Scientist: The target is a peptidase M13 N-terminal domain-containing protein from Rotaria socialis, possibly just one domain of it: MFTSRLGALAVFGIRTRFDENDPTIKRLELYPAGLSMEVTDYGEDDPISTARRAAFQIYIIEIMKLLAKDAGITDINVEDRAFTVANDVFTIEKFLADSLRRNPTTNVPRTTNLQEISAQFFFEFDRLISHELDDPEAISVLTPIYLTNNMYFTDAFELVTDLEKYTYNCLS

The starting binder is this nanobody: QVQLVETGGGLVQPGGSLRLSCTASGFDVSPYNMTWYRQAPGKQRELVAVIKADGSRSNYTDSVRGRFTISRDNTKNMVYLQMNSLKPEDTAVYYCNVFDSDSWGQGTQVTVSS

Here is the predicted structure of the unmutated complex.
Amino acid sequence: MFTSRLGALAVFGIRTRFDENDPTIKRLELYPAGLSMEVTDYGEDDPISTARRAAFQIYIIEIMKLLAKDAGITDINVEDRAFTVANDVFTIEKFLADSLRRNPTTNVPRTTNLQEISAQFFFEFDRLISHELDDPEAISVLTPIYLTNNMYFTDAFELVTDLEKYTYNCLS
Amino acid sequence: QVQLVETGGGLVQPGGSLRLSCTASGFDVSPYNMTWYRQAPGKQRELVAVIKADGSRSNYTDSVRGRFTISRDNTKNMVYLQMNSLKPEDTAVYYCNVFDSDSWGQGTQVTVSS
């Protein structure tokens, strides 16, 4: 459960920015992040994009082989499992890239708060953000924050909640 | 033209109940998560409840959880908010919204007073 919430940070970033109306105030901003390549690299057919996708797959496979070796795993199926992980990672990142293609980021962020978006996206942002800040009193769940690209977050957190259900069911 | 019309508000005593309705015209609500918001005088608009497009899940702010129930009827292009055990703090103008829109209706006034 906690690991799934840390995995959610793979689909968005957290930063601060000055308030548009009062430059003495800094607010948290949640924004689309987590792609390993450019949005267009995931689907374009040009030779450069195709080469980048191939290099990305090879990179993930080599990392998984190294981790298996360091863990002492000598199973002859290690390469097949590495290939499966690489395909799964690409599939997830392509889904997010496709969402950004459908929903280009605008320069008008939404003002909201952690309580609202936790209810709205069916995900406990308040707990995740409190954990990341190392100080659970660093921000109230009602403190205004910025959310950039509302539709991206809808798509991303439908995926995140589906993956949590899948992982839970597989472990049970 | 996208239009959302809220109805069902009124004056009610504490502990009473109201059922709000949201009728959408100019678009189909069925692909979209739908929300209810409220705005009390002098305060910012705040989320009250959200329901997924297929009706499978709903969520609420803490102040209304257990008292309010959001629902939808996609065949009628409508969204509802059943409000039970109403408190003076629930007094506000209530709005429904499709989440990816800046379009707002006129809302419906709910007043809870003794």
């Amino acid at each position: 459960m906690f690991t799934s919430r840390l995995g959610a940070l793979a689909v968005f970033g957290i930063r601060t920015r000055f308030d548009e109306n009062d430059p003495t105030i800094k607010r948290l901003e949640l924004y689309p992040a987590g792609l390993s390549m450019e949005v267009t690299d995931y689907g374009e057919d040009d030779p450069i994009s195709t080469a980048r996708r191939a290099a990305f797959q090879i990179y993930i496979i080599e990392i998984m082989k190294l981790l298996a070796k360091d863990a002492g795993i000598t199973d002859i199926n290690v390469e097949d499992r590495a290939f499966t992980v690489a395909n799964d990672v690409f599939t997830i990142e392509k889904f997010l890239a496709d969402s950004l293609r459908r929903n280009p980021t605008t320069n008008v962020p939404r003002t909201t708060n952690l309580q609202e978006i936790s209810a709205q996206f069916f995900f406990e942002f308040d707990r995740l953000i409190s954990h990341e800040l190392d100080d659970p009193e660093a921000i109230s769940v009602l403190t205004p924050i910025y959310l950039t690209n509302n539709m991206y977050f809808t798509d991303a957190f439908e995926l995140v909640t589906d993956l949590e259900k899948y992982t839970y069911n597989c472990l049970s | 033209q996208v239009q959302l019309v809220e109805t069902g508000g009124g004056l009610v005593q504490p502990g009473g109940s109201l059922r709000l309705s949201c009728t959408a015209s100019g678009f189909d609500v069925s692909p979209y998560n739908m929300t209810w918001y409220r705005q009390a005088p002098g305060k910012q608009r705040e989320l009250v409840a959200v329901i997924k497009a297929d009706g499978s899940r709903s969520n609420y702010t803490d102040s209304v959880r257990g008292r309010f129930t959001i629902s939808r009827d996609n065949t009628k292009n409508m969204v509802y908010l059943q409000m039970n055990s109403l408190k003076p703090e629930d007094t506000a103008v209530y709005y429904c919204n499709v989440f990816d829109s800046d379009s707002w209706g006129q809302g419906t006034q709910v007043t809870v007073s003794s």

Where does it sit?

Colleague: The structures and all effects on binding here are computed, not measured. With each chain numbered sequentially, rather than by an antibody scheme, the site centres on Phe122 in a target loop. Around it gather the binder's CDR2 residues Val50, Lys52, Arg57 and Asn59. Target helices supply Glu116, Ala119, Gln120 and Glu158, and the binder's framework Leu47 hydrogen-bonds through its backbone to that Glu116. Each variant is compared with the parent, the best design so far.

Scientist: What does the binder mutation Val50Tyr do?

Colleague: Val50 rests against target Gln120 and Phe122. With tyrosine, the variant is predicted to bind far worse. It has no reliable pose, but a large aromatic ring may not fit where the compact valine sits.

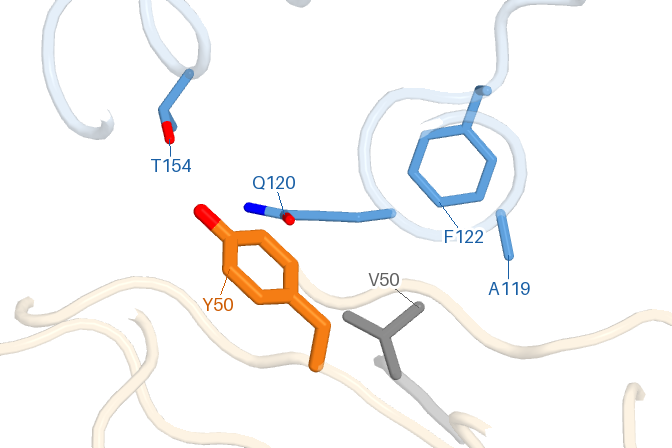
Val50Tyr, with the old side chain in gray, the new one in orange, and target Ala119, Gln120, Phe122 and Thr154 in blue. Only one of the repeated predictions is pictured each time, with dashes for its possible hydrogen bonds; some don't hold up in repeat predictions, and the text doesn't count them.

Scientist: And Ser58Phe together with Asn59Leu?

Colleague: In CDR2, Ser58 only grazes target Phe122, while Asn59 lies against both that ring and target Ala119. The pair is predicted to weaken binding. Both mutations replace polar groups with hydrophobic ones, but the pose is uncertain and their effects cannot be separated.

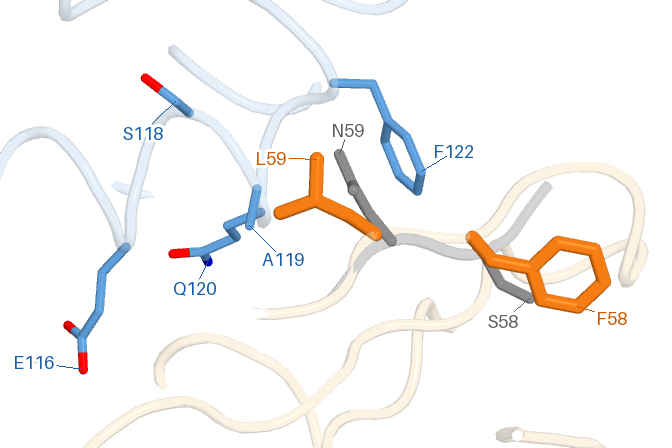
Ser58Phe and Asn59Leu laid onto the parent's pose, near target Ala119, Gln120 and Phe122.

Scientist: How about Val50Met?

Colleague: This lengthens the side chain touching target Gln120 and Phe122. The variant is much less likely to bind, by the model. Its placement is unresolved, though flexibility apparently cannot make up for losing valine's short, branched shape.

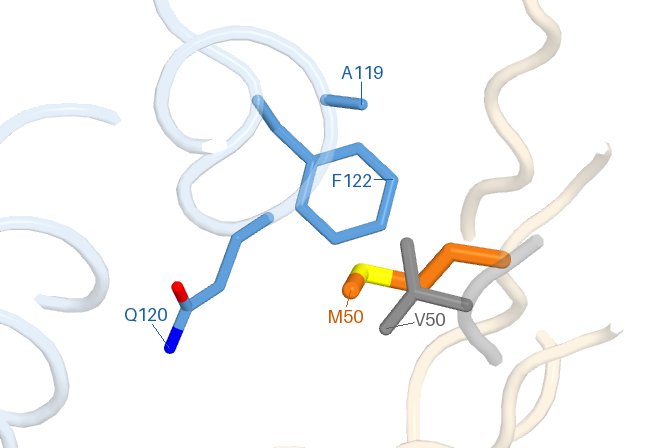
Val50Met beside target Ala119, Gln120 and Phe122.

Scientist: What happens with the charge reversal Arg57Glu?

Colleague: Arg57 leans on target Phe122. Predicted binding is about the same, so the parent stays. Glutamate still meets the ring, suggesting that this contact uses the side chain's carbons more than its charge.

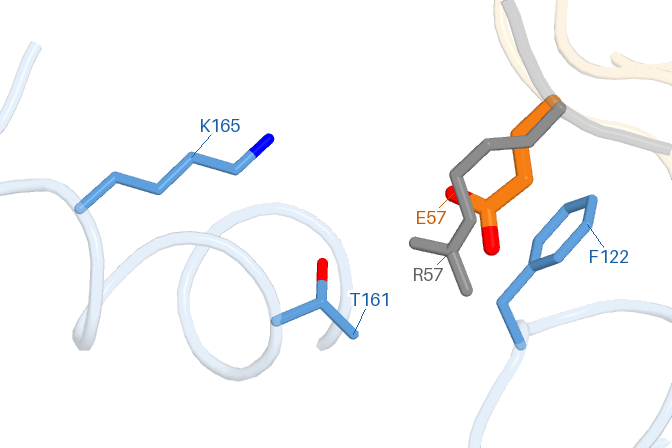
Arg57Glu with target Phe122, Thr161 and Lys165.

Scientist: And Val50Ile?

Colleague: That adds a single carbon against target Gln120 and Phe122 while keeping the branch. It is predicted to bind worse. No dependable pose emerges, but even this much extra volume may be awkward here.

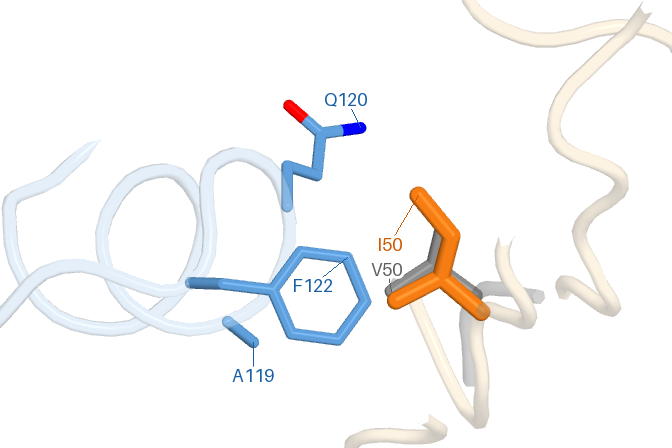
Val50Ile near target Ala119, Gln120 and Phe122.

Scientist: What about Arg57Tyr?

Colleague: An aromatic ring replaces the arginine lying on target Phe122. This is predicted to weaken binding greatly. The new contacts cannot be read with confidence; perhaps a broad, rigid ring cannot settle where a slender chain does.

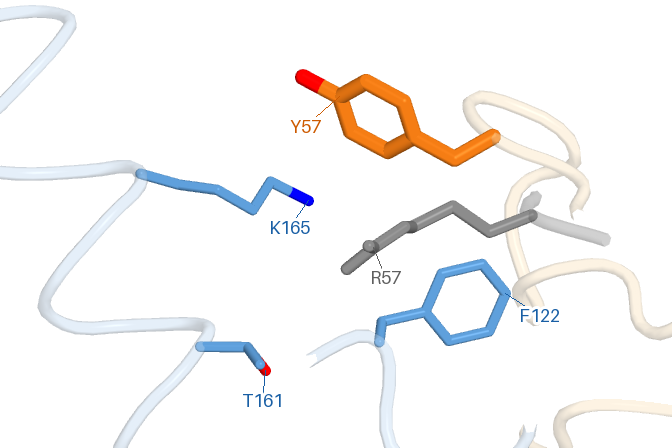
Arg57Tyr alongside target Phe122, Thr161 and Lys165.

Scientist: What does Phe99Leu do in CDR3?

Colleague: Phe99 makes only glancing contact with Asn150, in a target helix. Predicted binding is essentially unchanged, and the mutation is not kept. Binder Leu99 and Leu47 both come to rest on target Gln120, so additional contacts need not mean a better design.

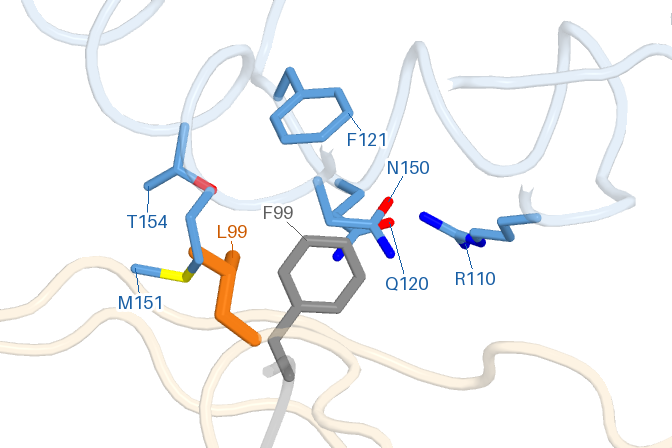
Phe99Leu among target Gln120, Asn150, Met151 and Thr154.

Scientist: And Val50Pro?

Colleague: The valine against target Gln120 and Phe122 becomes a ring of similar size. The variant is less likely to bind, by the model, and its pose is unclear. Proline restricts the backbone and lacks an amide hydrogen, which could distort the base of CDR2.

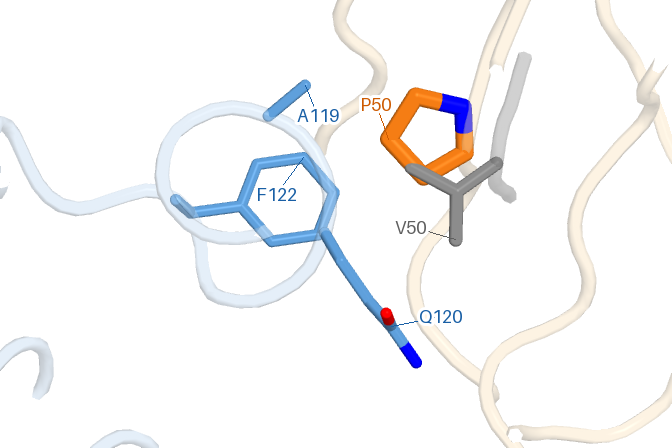
Val50Pro with target Ala119, Gln120 and Phe122.

Scientist: How does Arg57Lys fare?

Colleague: It keeps a positive charge on the residue touching target Phe122. It is predicted to bind about as well as the parent, which stays. Lysine preserves the contact, presumably because its carbon chain serves as arginine's does.

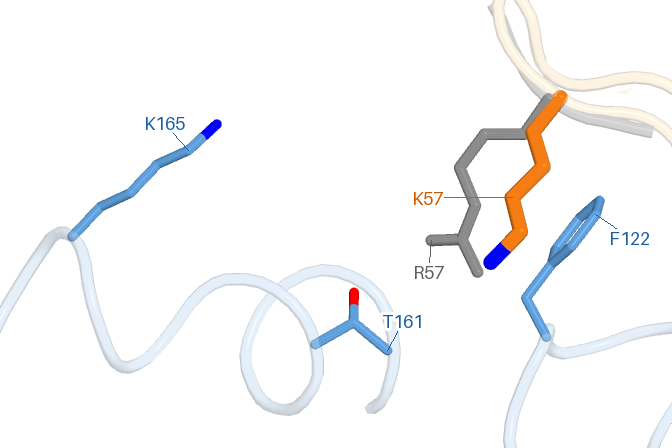
Arg57Lys near target Phe122, Thr161 and Lys165.

Scientist: What about Asn59Gly with Phe99Tyr?

Colleague: Asn59 contacts target Ala119 and Phe122, and Phe99 brushes target Asn150. Together the mutations are predicted to weaken binding sharply, leaving no trustworthy pose. Glycine removes a contacting side chain and tyrosine adds a hydroxyl that needs room; either could be responsible.

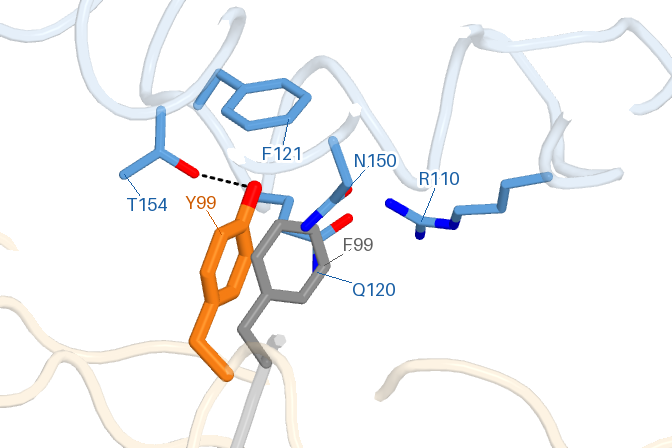
Phe99Tyr amid target Arg110, Gln120, Asn150 and Thr154.

Scientist: And Lys52Met with Phe99Leu?

Colleague: Lys52 lies against target Phe122 and forms a salt bridge with target Glu158, while Phe99 scarcely reaches target Asn150. This variant is predicted to bind far worse and cannot be placed reliably. Since Phe99Leu alone makes little difference, Lys52Met is the likelier cause, perhaps because it removes a positive charge beside an acidic target residue.

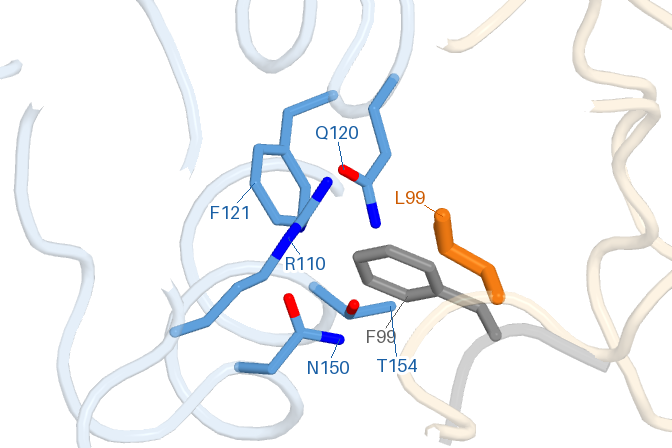
Phe99Leu, with the variant laid onto the parent's pose, near target Gln120, Asn150 and Thr154.

Scientist: What do Val50Ala and Phe99Ala do together?

Colleague: They trim the valine touching target Gln120 and Phe122 and the phenylalanine skimming target Asn150. The variant is predicted to bind worse. Ala50 keeps target Phe122 but loses Gln120, which binder Leu47 now touches, and Ala99 just grazes target Met151. Thinner packing is a plausible reason, though neither mutation is isolated.

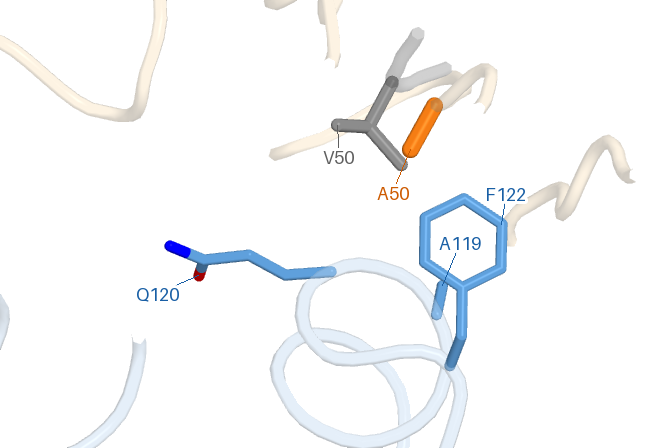
Val50Ala beside target Ala119, Gln120 and Phe122.

Scientist: And Arg57Asp?

Colleague: A short acid replaces the arginine on target Phe122. Predicted binding hardly moves, so the starting design remains the parent. Asp57 still touches the ring, but binder Lys52 loses its salt bridge to target Glu158. Losing that bridge may therefore not be the whole explanation for the Lys52Met variant.

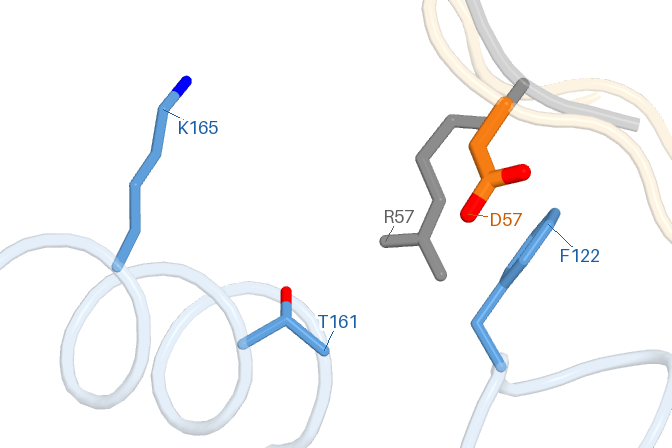
Arg57Asp with target Phe122, Thr161 and Lys165.

Scientist: What about Phe99Asp?

Colleague: The ring that brushes target Asn150 becomes a small, charged group. This is predicted to strengthen binding, and the variant becomes the parent. Asp99 rests on target Met151, binder Asp100 meets target Asn150, and framework Asp62 gains a hydrogen bond to target Gln115. A small polar residue may suit this largely polar patch and let the binder settle differently.

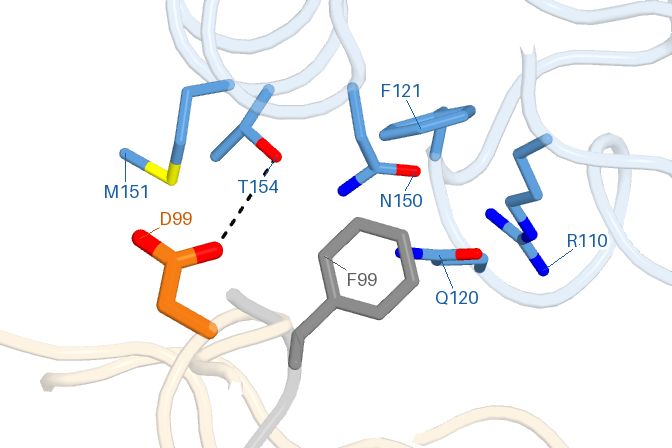
Phe99Asp among target Gln120, Asn150, Met151 and Thr154.

Scientist: From that parent, what do Ser58Pro and Asp99Glu do?

Colleague: Ser58 lightly touches target Phe122, and Asp99 sits against target Met151. The variant is far less likely to bind, by the model, and has no clear pose. Proline could strain CDR2, or the longer acid could misplace its charge; the pair does not tell us which.

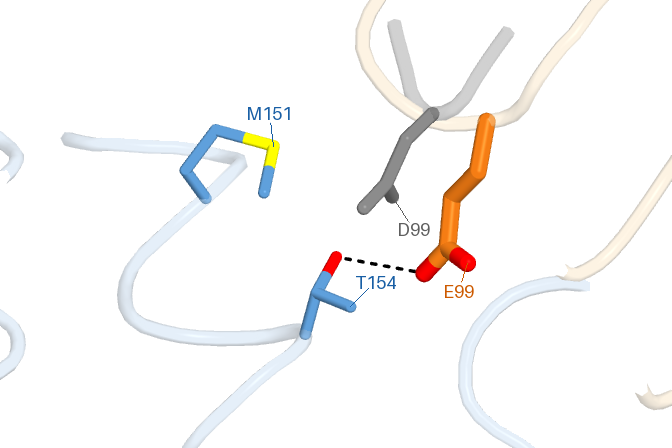
Asp99Glu near target Met151 and Thr154.

Scientist: And Asn59Gln?

Colleague: In this parent, Asn59 contacts target Ala119 and Phe122 and hydrogen-bonds to the backbone of that alanine. Glutamine is predicted to weaken binding. It touches both residues but loses the hydrogen bond, probably because the extra carbon moves its amide out of position.

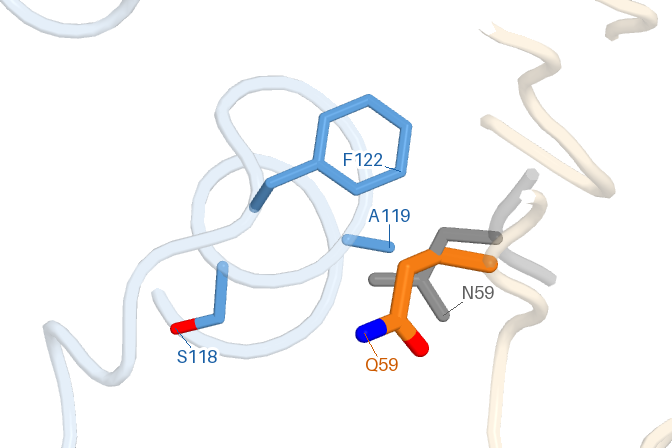
Asn59Gln beside target Ser118, Ala119 and Phe122.

Scientist: What happens with Ser58Trp plus Ser101Tyr?

Colleague: Ser58 grazes target Phe122, and Ser101, in CDR3, has no consistent target contact. The variant is predicted to bind better, so both mutations are carried forward. Trp58 still hardly touches the ring, whereas Tyr101 lies against target Asn150 and Arg110, a strand residue. Binder Tyr37 and Asp99 gain hydrogen bonds to target Gln120, and binder Gln44 meets target Thr111. Meanwhile Asp99 leaves target Met151, and binder Asp100 leaves target Asn150. The broader interface may explain the gain, but neither mutation can be credited alone.

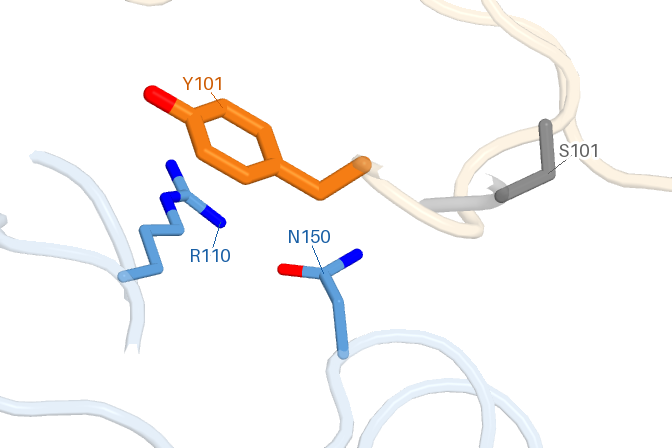
Ser101Tyr, with the previous binder laid onto the new pose, beside target Arg110 and Asn150.

Scientist: And Met34Arg?

Colleague: Met34, in CDR1, makes no lasting contact with the target. The variant is more likely to bind, by the model, and becomes the parent. Arg34 has no steady contact either. Binder Asn33 loses a hydrogen bond to target Glu158, and binder Glu46 comes near the like-charged target Glu116. Neither change looks helpful, so the contacts do not explain this result.

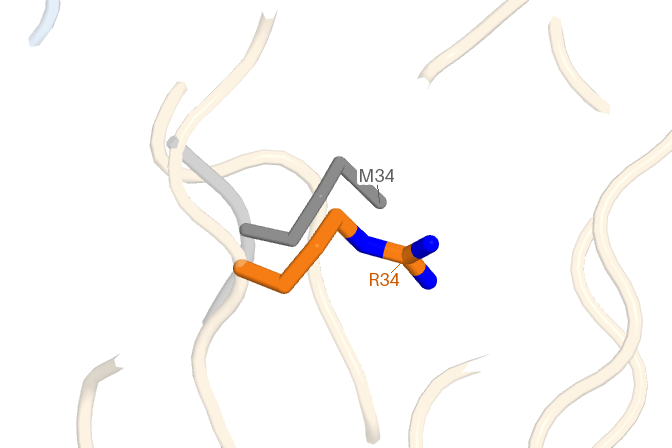
Met34Arg, with no target residue close enough to be drawn.

Scientist: Which design is best overall?

Colleague: The one carrying Met34Arg, Ser58Trp, Phe99Asp and Ser101Tyr, which has a confidently modelled interface and is predicted to bind far better than the start: QVQLVETGGGLVQPGGSLRLSCTASGFDVSPYNRTWYRQAPGKQRELVAVIKADGSRWNYTDSVRGRFTISRDNTKNMVYLQMNSLKPEDTAVYYCNVDDYDSWGQGTQVTVSS

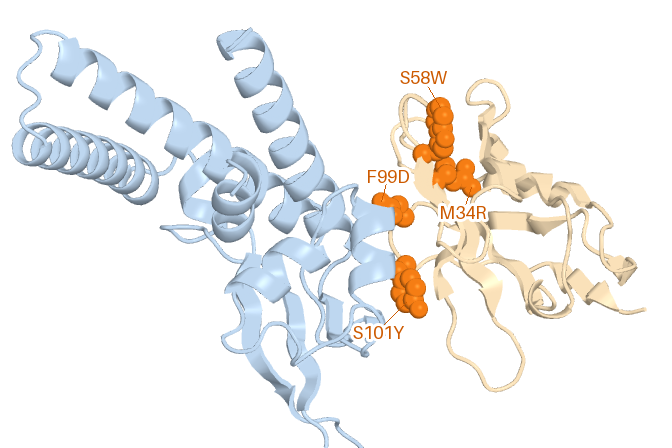
The whole final complex, with the target in pale blue, the binder in pale orange, and side chains that differ from the start as orange spheres.

Scientist: So what does this target want from a binder?

Colleague: The predictions favor a closely fitted CDR2 around target Phe122. That means compact valine at binder position 50, lysine at 52 near target Glu158, and asparagine at 59 to reach the backbone of target Ala119. Position 57 accepts either charge.

In CDR3 they favor a short acid at 99, which in the final design hydrogen-bonds to target Gln120 and Thr154. Tyrosine at 101, against target Arg110 and Asn150, is supported only in combination with Trp58. Arginine at 34 is favored for reasons that remain unclear. The framework also carries part of the interface, with Tyr37, Leu47 and Asp62 hydrogen-bonding to target Gln120, Glu116 and Gln115, respectively.

The predictions argue against larger residues or proline at binder position 50, tyrosine at 57, a longer amide at 59 and, less directly, methionine at 52. Around target Phe122 they favor preserving the existing fit over adding bulk to the side chains already resting on it.